A phenylalanine sits on a loop of ribosome-binding factor A from Actinomycetota, just before the start of a beta strand. That loop and strand run through the site addressed by the 74-residue minibinder explored here. All structures are computed, and every effect on binding is estimated from those models, not measured.

Target sequence: MDRQPRRMRRVNEAVRGVLGSAIGARVKDPRLGFVTITGVEVAADLRHAKVFYSVLGSQKDKAGTLEALRGSQGFLQAEINRELHLKRTPELEFIYDESIDTGMRIHSLIRSEEEALGVDLRAEPDHDSGAEDGPEEQ

Starting binder: NSEEPRKLTVYLRATIEYPGEEGLETRVVELVRYVDEDKEEETLERHKKRARKIARLLGATSLELEKFIYFDDQ

Predicted starting complex, target first:
């Protein structure tokens, strides 16, 4: 069984942390929407890193956020290099994570575990709702 | 006219433990939004709601939240 080495999981986590902090502290771009960095996968040769993200909002918000992330790519790559001192600075690829919007992939994983265990986990319904993220009323 | 509100970033780090394909797994997500200062509390609450949604979708057994605020004026 091929498992990702412990060092690579640590690199993924370190890069994610640097990206969150750098976007928070340094990227001051009004096109950046409510962005969530959901994960990072750095290639073993350190040449590329997939940055998974999602955006709360309209298609216009999603487009603006991608433009902000791409516009900041060189800066973010420099921050990774400065903070982590990797052998190479990975080229970032921003990949939209649709699993939060649809709930399909995450729900499917829960279902797969249910089938493996032979139990019924249907007690909590899966929600895909921008409406639940809207303003609360009293 | 008064000066424009100062801007800041509301950054929330959510650490989520959940049952995954290979046993108990941990996922950390970073929620970031650059807003006017008067939107700080509203933005934090929206971040918390989104973190809880992600945790629910993962079937989380644990959710820990850490807040960071970064002001524009250094």
């Amino acid at each position: 069984m091929d498992r990702q080495p412990r060092r690579m999981r640590r690199v993924n986590e370190a890069v994610r942390g640097v990206l969150g902090s750098a976007i928070g502290a340094r990227v001051k771009d009004p096109r950046l929407g409510f962005v969530t960095i959901t994960g990072v996968e750095v290639a073993a040769d350190l040449r590329h890193a997939k940055v998974f993200y999602s955006v709360l909002g309209s298609q216009k918000d999603k487009a603006g956020t991608l433009e902000a992330l791409r516009g900041s790519q060189g800066f973010l790559q420099a921050e990774i290099n400065r903070e982590l001192h990797l052998k190479r600075t990975p080229e970032l690829e921003f990949i939209y994570d649709e699993s939060i919007d649809t709930g399909m992939r995450i729900h499917s994983l829960i279902r797969s575990e249910e089938e493996a265990l032979g139990v019924d986990l249907r007690a909590e319904p899966d929600h895909d709702s921008g409406a639940e993220d809207g303003p609360e009323e009293q | 006219n008064s000066e424009e509100p100062r801007k800041l970033t509301v950054y929330l780090r959510a650490t989520i433990e959940y049952p995954g394909e290979e046993g108990l797994e941990t996922r950390v997500v970073e929620l970031v939004r650059y807003v006017d200062e008067d939107k700080e509390e509203e933005t934090l609450e929206r971040h918390k709601k989104r973190a809880r949604k992600i945790a629910r979708l993962l079937g989380a057994t644990s959710l820990e939240l850490e807040k960071f605020i970064y002001f524009d004026d250094q």

The phenylalanine is target F34, and the starting binder surrounds it with R33, T43, R46 and H47. The binder's second strand pairs with the adjoining target strand, making backbone hydrogen bonds from E30 and V32 to target I37 and V35. On one side, binder T9, Y11 and Y70 cover the target helix that carries G20 and G24. On the other, the binder's helix reaches target L56, I100 and D101.

Trial 1: What happens with V32->F, on the binder's second strand?

Prediction: The modelled interface improves, and this becomes the best design so far. Valine packs only against target I23, whereas phenylalanine also reaches G20, G24, V35 and I37 and keeps the backbone bond to V35. The binder shifts, losing a hydrogen bond from its V28 to target R16 and bringing its K53 against target M104. Glycines have no side chain, so the ring probably fills the room they leave between helix and strand.

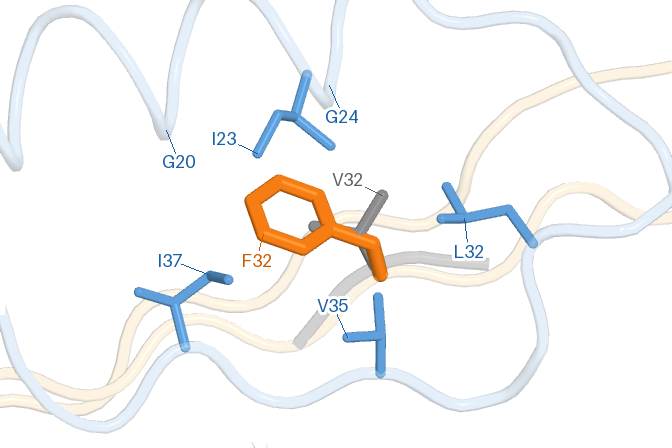
V32->F near target G20, I23, G24, V35 and I37, with the old side chain gray, the new one orange and target residues blue. These views use one predicted model apiece and draw its polar contacts as dashes; the text counts only contacts that most of the models share.

Trial 2: How does R27->L, earlier on the same strand, fare?

Prediction: The edit is computed to be unfavorable. Both side chains only graze target T38, and although the pose moves, the contacts do not explain the loss.

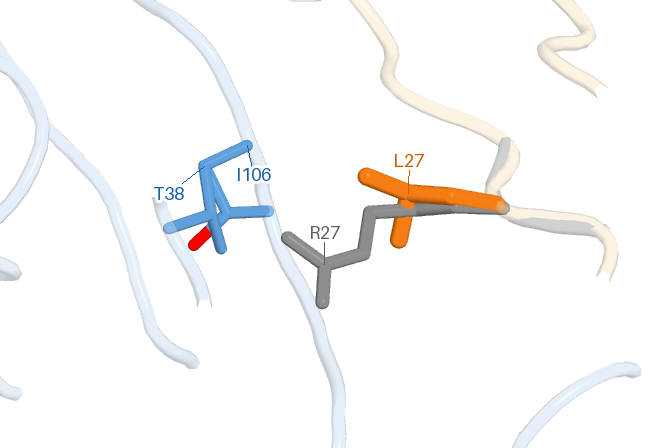
R27->L with target T38 and I106, the old binder laid onto the new pose.

Trial 3: What does R33->Y do beside the target's loop?

Prediction: It brings a large predicted loss. Arginine hydrogen-bonds to the backbone of target L32 and lies against G33 and F34. With tyrosine, the binder cannot be placed reliably, so there are no new contacts to read. A rigid, bulky ring may be hard to fit so close to the loop.

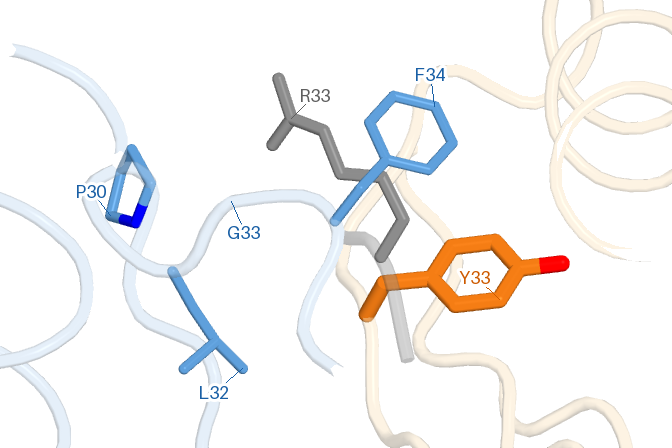
R33->Y laid onto the earlier pose, near target P30, L32, G33 and F34.

Trial 4: What about Y70->W, on the binder's third strand?

Prediction: Predicted binding is much weaker. Tyrosine rests on G24 and A25 of the target helix, while the tryptophan variant yields no trustworthy complex. The larger double ring plausibly outgrows the available space.

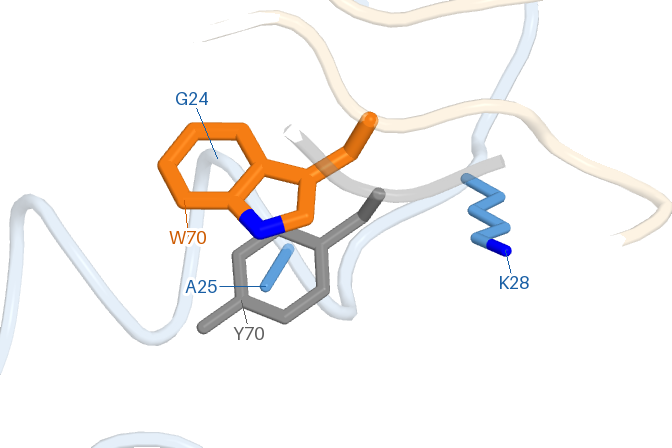
Y70->W beside target G24, A25 and K28.

Trial 5: How does the design respond to Y34->D, on the second strand?

Prediction: The modelled interface deteriorates sharply. Tyrosine lies along target loop residues K28, D29 and P30, and with aspartate the binder's position becomes uncertain. A short acidic side chain would cover less of the loop and could be repelled by target D29, despite the nearby lysine.

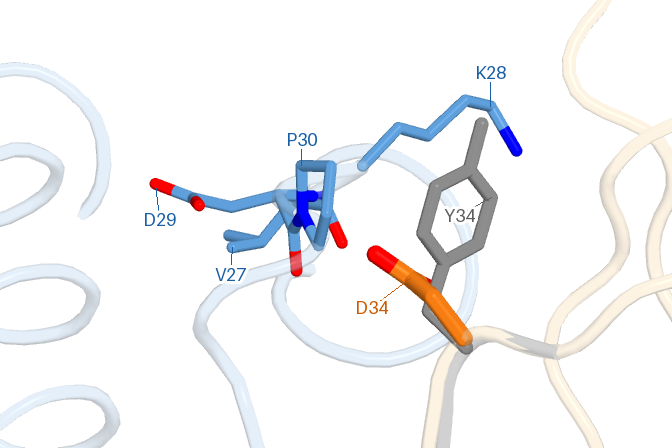
Y34->D laid onto the earlier pose, with target V27, K28, D29 and P30.

Trial 6: What follows from Y70->M?

Prediction: This is computed to be strongly unfavorable. Methionine touches target G24 and A25 just as tyrosine does, while binder R13 comes close to the similarly charged target R16. The unchanged partners explain little, but a flexible chain may cover these small residues less well than a flat ring.

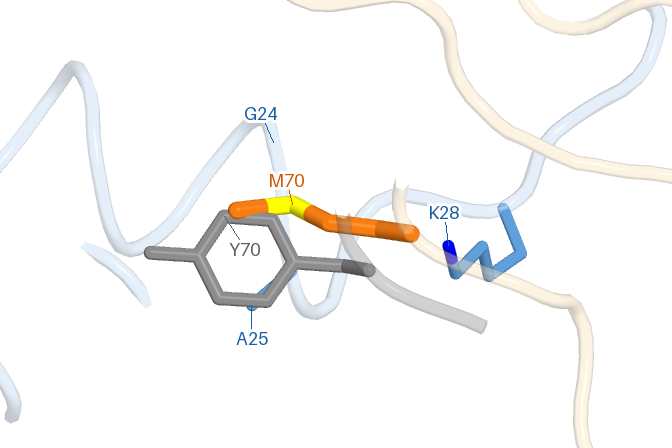
Y70->M next to target G24, A25 and K28.

Trial 7: Where does F32->M leave the design?

Prediction: Predicted binding is weaker. Methionine keeps the backbone bond and the packing against target I23 and V35, but lacks the ring's contacts with G20, G24 and I37. Binder R13 also approaches target R16. Being hydrophobic seems to be only part of the job here, with breadth mattering too.

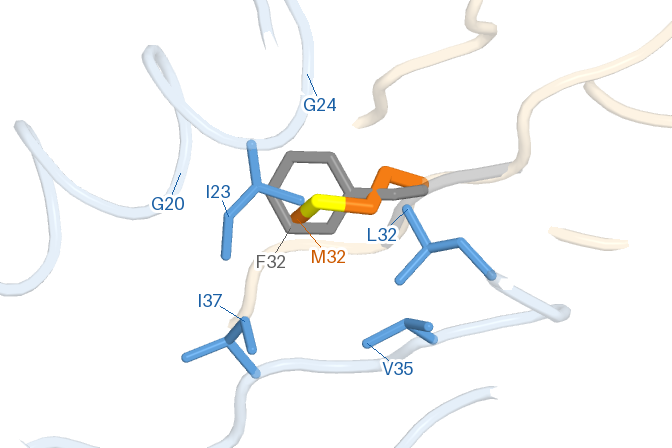
F32->M among target G20, I23, G24, V35 and I37.

Trial 8: What is the effect of E30->F, within the paired strand?

Prediction: The result is a large predicted loss. Glutamate forms a salt bridge with target R16 while its backbone pairs with I37. The phenylalanine variant has no dependable binding arrangement, perhaps because it removes the arginine's charge partner and adds bulk at once.

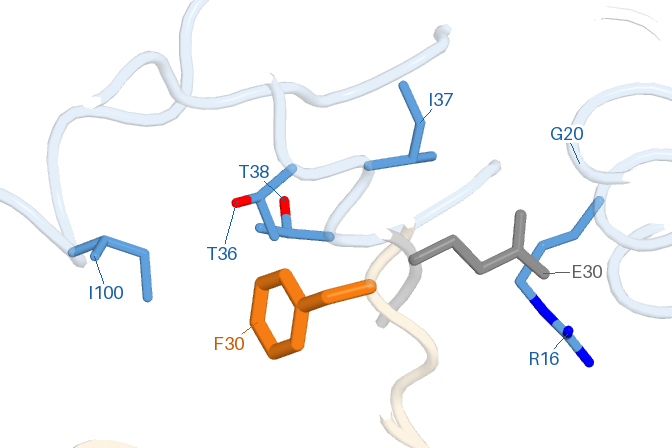
E30->F laid onto the earlier pose, near target R16, G20, I37 and T38.

Trial 9: How does Y70->F compare?

Prediction: Predicted binding is about the same, and tyrosine stays. Phenylalanine covers the same target residues, G24 and A25. The two side chains differ only by a hydroxyl, which suggests that the ring does the useful work.

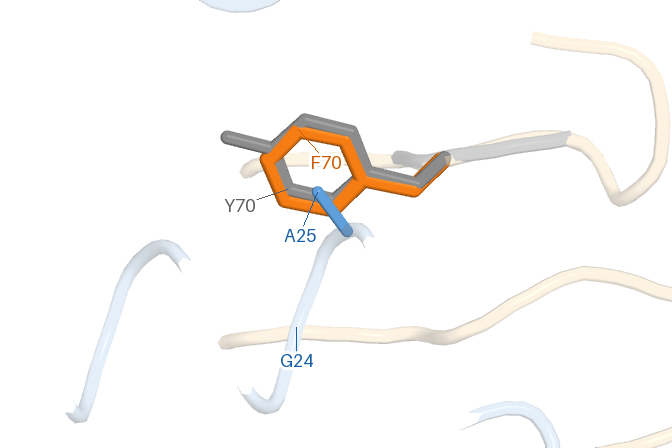
Y70->F with target G24 and A25, the old binder laid onto the new pose.

Trial 10: What comes of E30->H?

Prediction: The modelled interface deteriorates. Histidine keeps the backbone pairing and contacts target R16, G20 and I37, but the salt bridge is gone. Binder R50 also loses a hydrogen bond to target T36, and binder V28 and K53 lose packing contacts. A mostly neutral ring apparently cannot replace the negative charge.

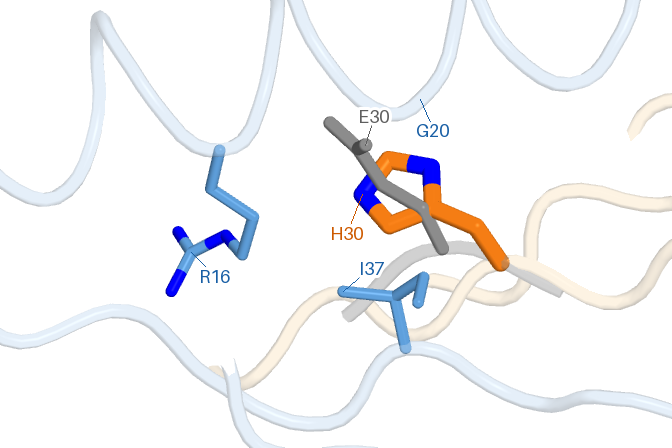
E30->H beside target R16, G20 and I37.

Trial 11: And Y70->V?

Prediction: Binding is predicted to be far weaker. Valine still meets target G24 and A25, but packing is lost between binder E30 and target R16, and between binder K53 and target M104. Valine generally suits strands, yet the variants at this position point to a preference for a single flat, six-membered ring.

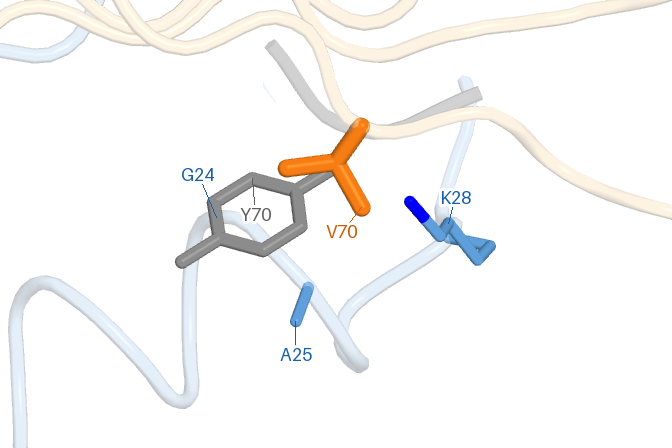
Y70->V near target G24, A25 and K28.

Trial 12: What does F32->S change?

Prediction: It is computed to be highly unfavorable. Phenylalanine spans the target's helix and strand, whereas serine leaves the model without a convincing placement. A small polar group would presumably leave the nonpolar surface around target I23, V35 and I37 uncovered.

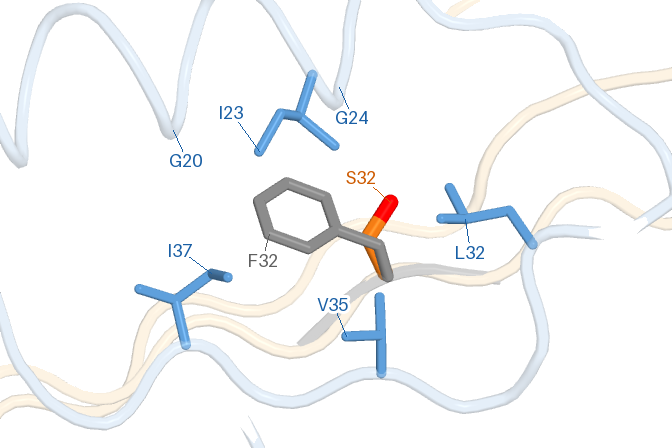
F32->S laid onto the earlier pose, with target G20, I23, G24, V35 and I37.

Trial 13: How does E30->I turn out?

Prediction: The predicted loss is large. Isoleucine cannot reproduce glutamate's salt bridge to target R16, and no reliable complex emerges. Phenylalanine, histidine and isoleucine differ in shape and all fall short, so the missing negative charge is the likeliest common cause.

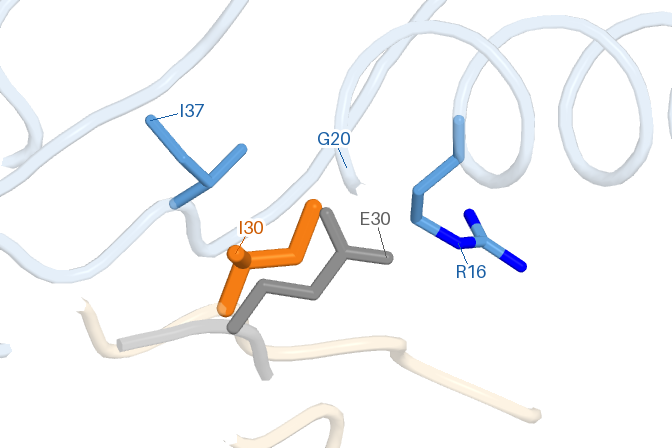
E30->I with target R16, G20 and I37.

Trial 14: What happens with L57->P, in the binder's helix?

Prediction: The edit is computed to be roughly neutral and is not kept. Leucine touches target G103 and M104, while proline makes no lasting contact and the binder shifts. Proline usually disturbs a helix, so its tolerance here suggests that this edge of the interface contributes little.

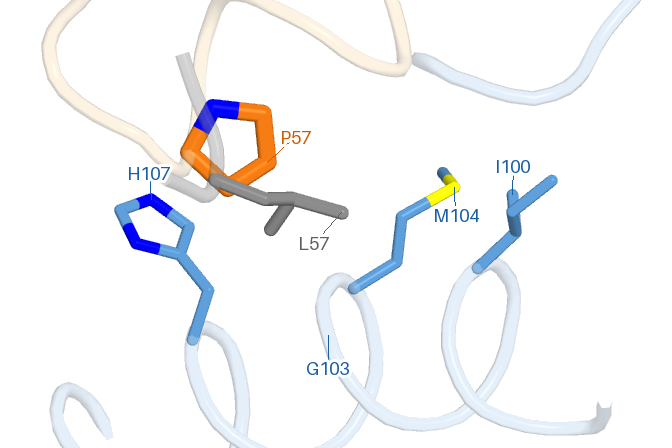
L57->P near target I100, G103, M104 and H107.

Trial 15: What does R33->A do beside the target's loop?

Prediction: It gives a predicted gain and joins F32 in the best design so far. Alanine gives up the hydrogen bond to target L32 and the contact with G33, but still touches F34. In the shifted pose, binder R46 reaches target L56, though binder R13 nears the like charge of target R16. Given tyrosine's poor result here, a small side chain may let the loop settle more comfortably against the binder.

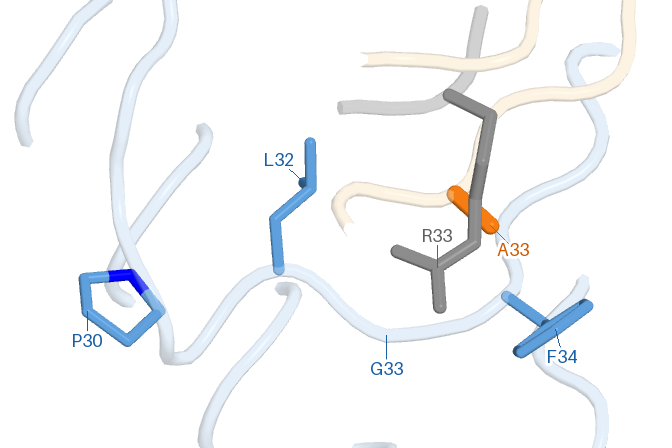
R33->A beside target P30, L32, G33 and F34.

Trial 16: How does R52->T, in the binder's helix, fare?

Prediction: Predicted binding is essentially unchanged, so arginine remains. It has no consistent target partner, and threonine only brushes target L121. The pose moves and binder R46 leaves target L56, with no evident net cost.

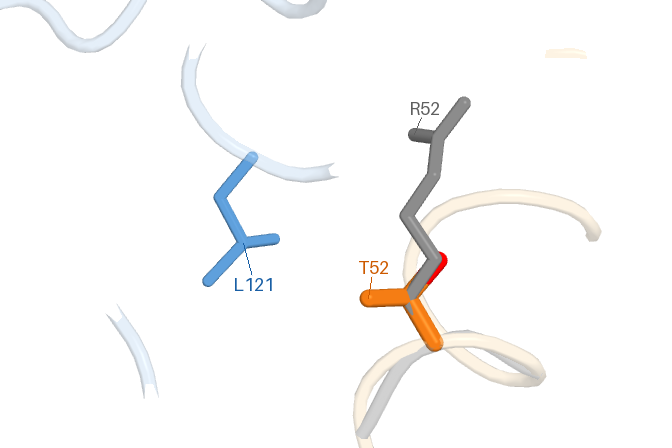
R52->T with target L121, the old binder laid onto the new pose.

Trial 17: What about R56->K, one helical turn further on?

Prediction: There is no clear predicted gain or loss, and the edit is set aside. Arginine skims target E124, whereas lysine rests against target H107 in a shifted pose. The positive charge is conserved, and the new contact seems to add little.

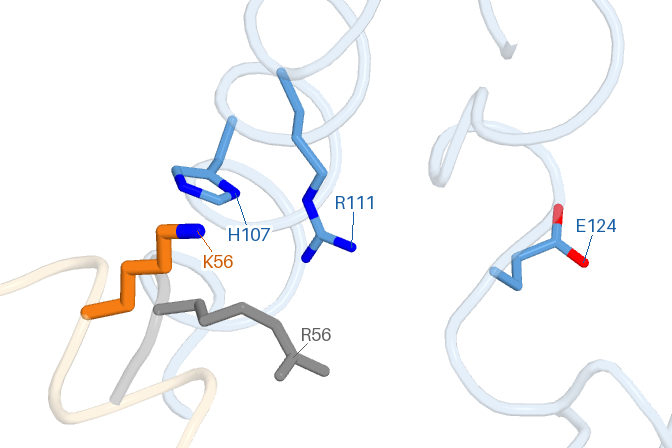
R56->K near target H107, R111 and E124.

Trial 18: What do G20->S, in a binder loop, and R46->V, in its helix, do together?

Prediction: Predicted binding is stronger, and both edits are kept. Binder position 20 has no stable target contact as either glycine or serine. At position 46, arginine touches target F34 and L56, while valine touches only F34, and the pose shifts. A compact nonpolar neighbor may suit that aromatic ring, but neither edit is tested alone, so neither can take the credit.

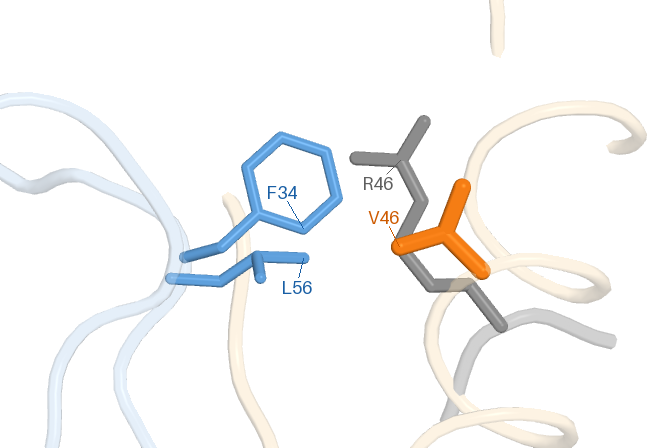
R46->V beside target F34 and L56.

The best design overall carries G20->S, V32->F, R33->A and R46->V. Its interface is modelled with confidence, and its predicted binding is much stronger than that of the start.

Final binder: NSEEPRKLTVYLRATIEYPSEEGLETRVVELFAYVDEDKEEETLEVHKKRARKIARLLGATSLELEKFIYFDDQ

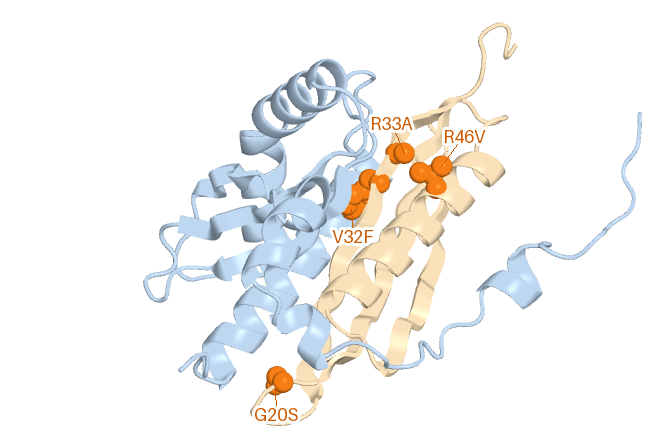
The whole final complex, with the target pale blue, the binder pale orange and the side chains that differ from the start as orange spheres.

For this target, the predictions favor a binder strand that pairs with target V35 and I37 and presents three well-matched side chains. Binder position 30 does best with glutamate, facing target R16. Position 32 does best with phenylalanine, which reaches from the target strand to the helix glycines. Position 34 favors tyrosine along target K28, D29 and P30, although aspartate is the only alternative tried. On the third strand, position 70 calls for tyrosine or phenylalanine over target G24 and A25.

Around target F34, the favored design has a small alanine at binder position 33, joined by binder V35, T43, V46 and H47. Binder R50 adds hydrogen bonds to target T36 and S54 and a salt bridge to D101, though no trial tests its contribution. Binder positions 52, 56 and 57 appear more forgiving.

The predictions argue against removing the binder's negative charge at 30, shrinking the ring at 32, placing a bulky ring at 33 or an aspartate at 34, and using either a larger ring or a nonaromatic side chain at 70. They also disfavor leucine at 27, a reminder that a residue with almost no target contact is not always free to change.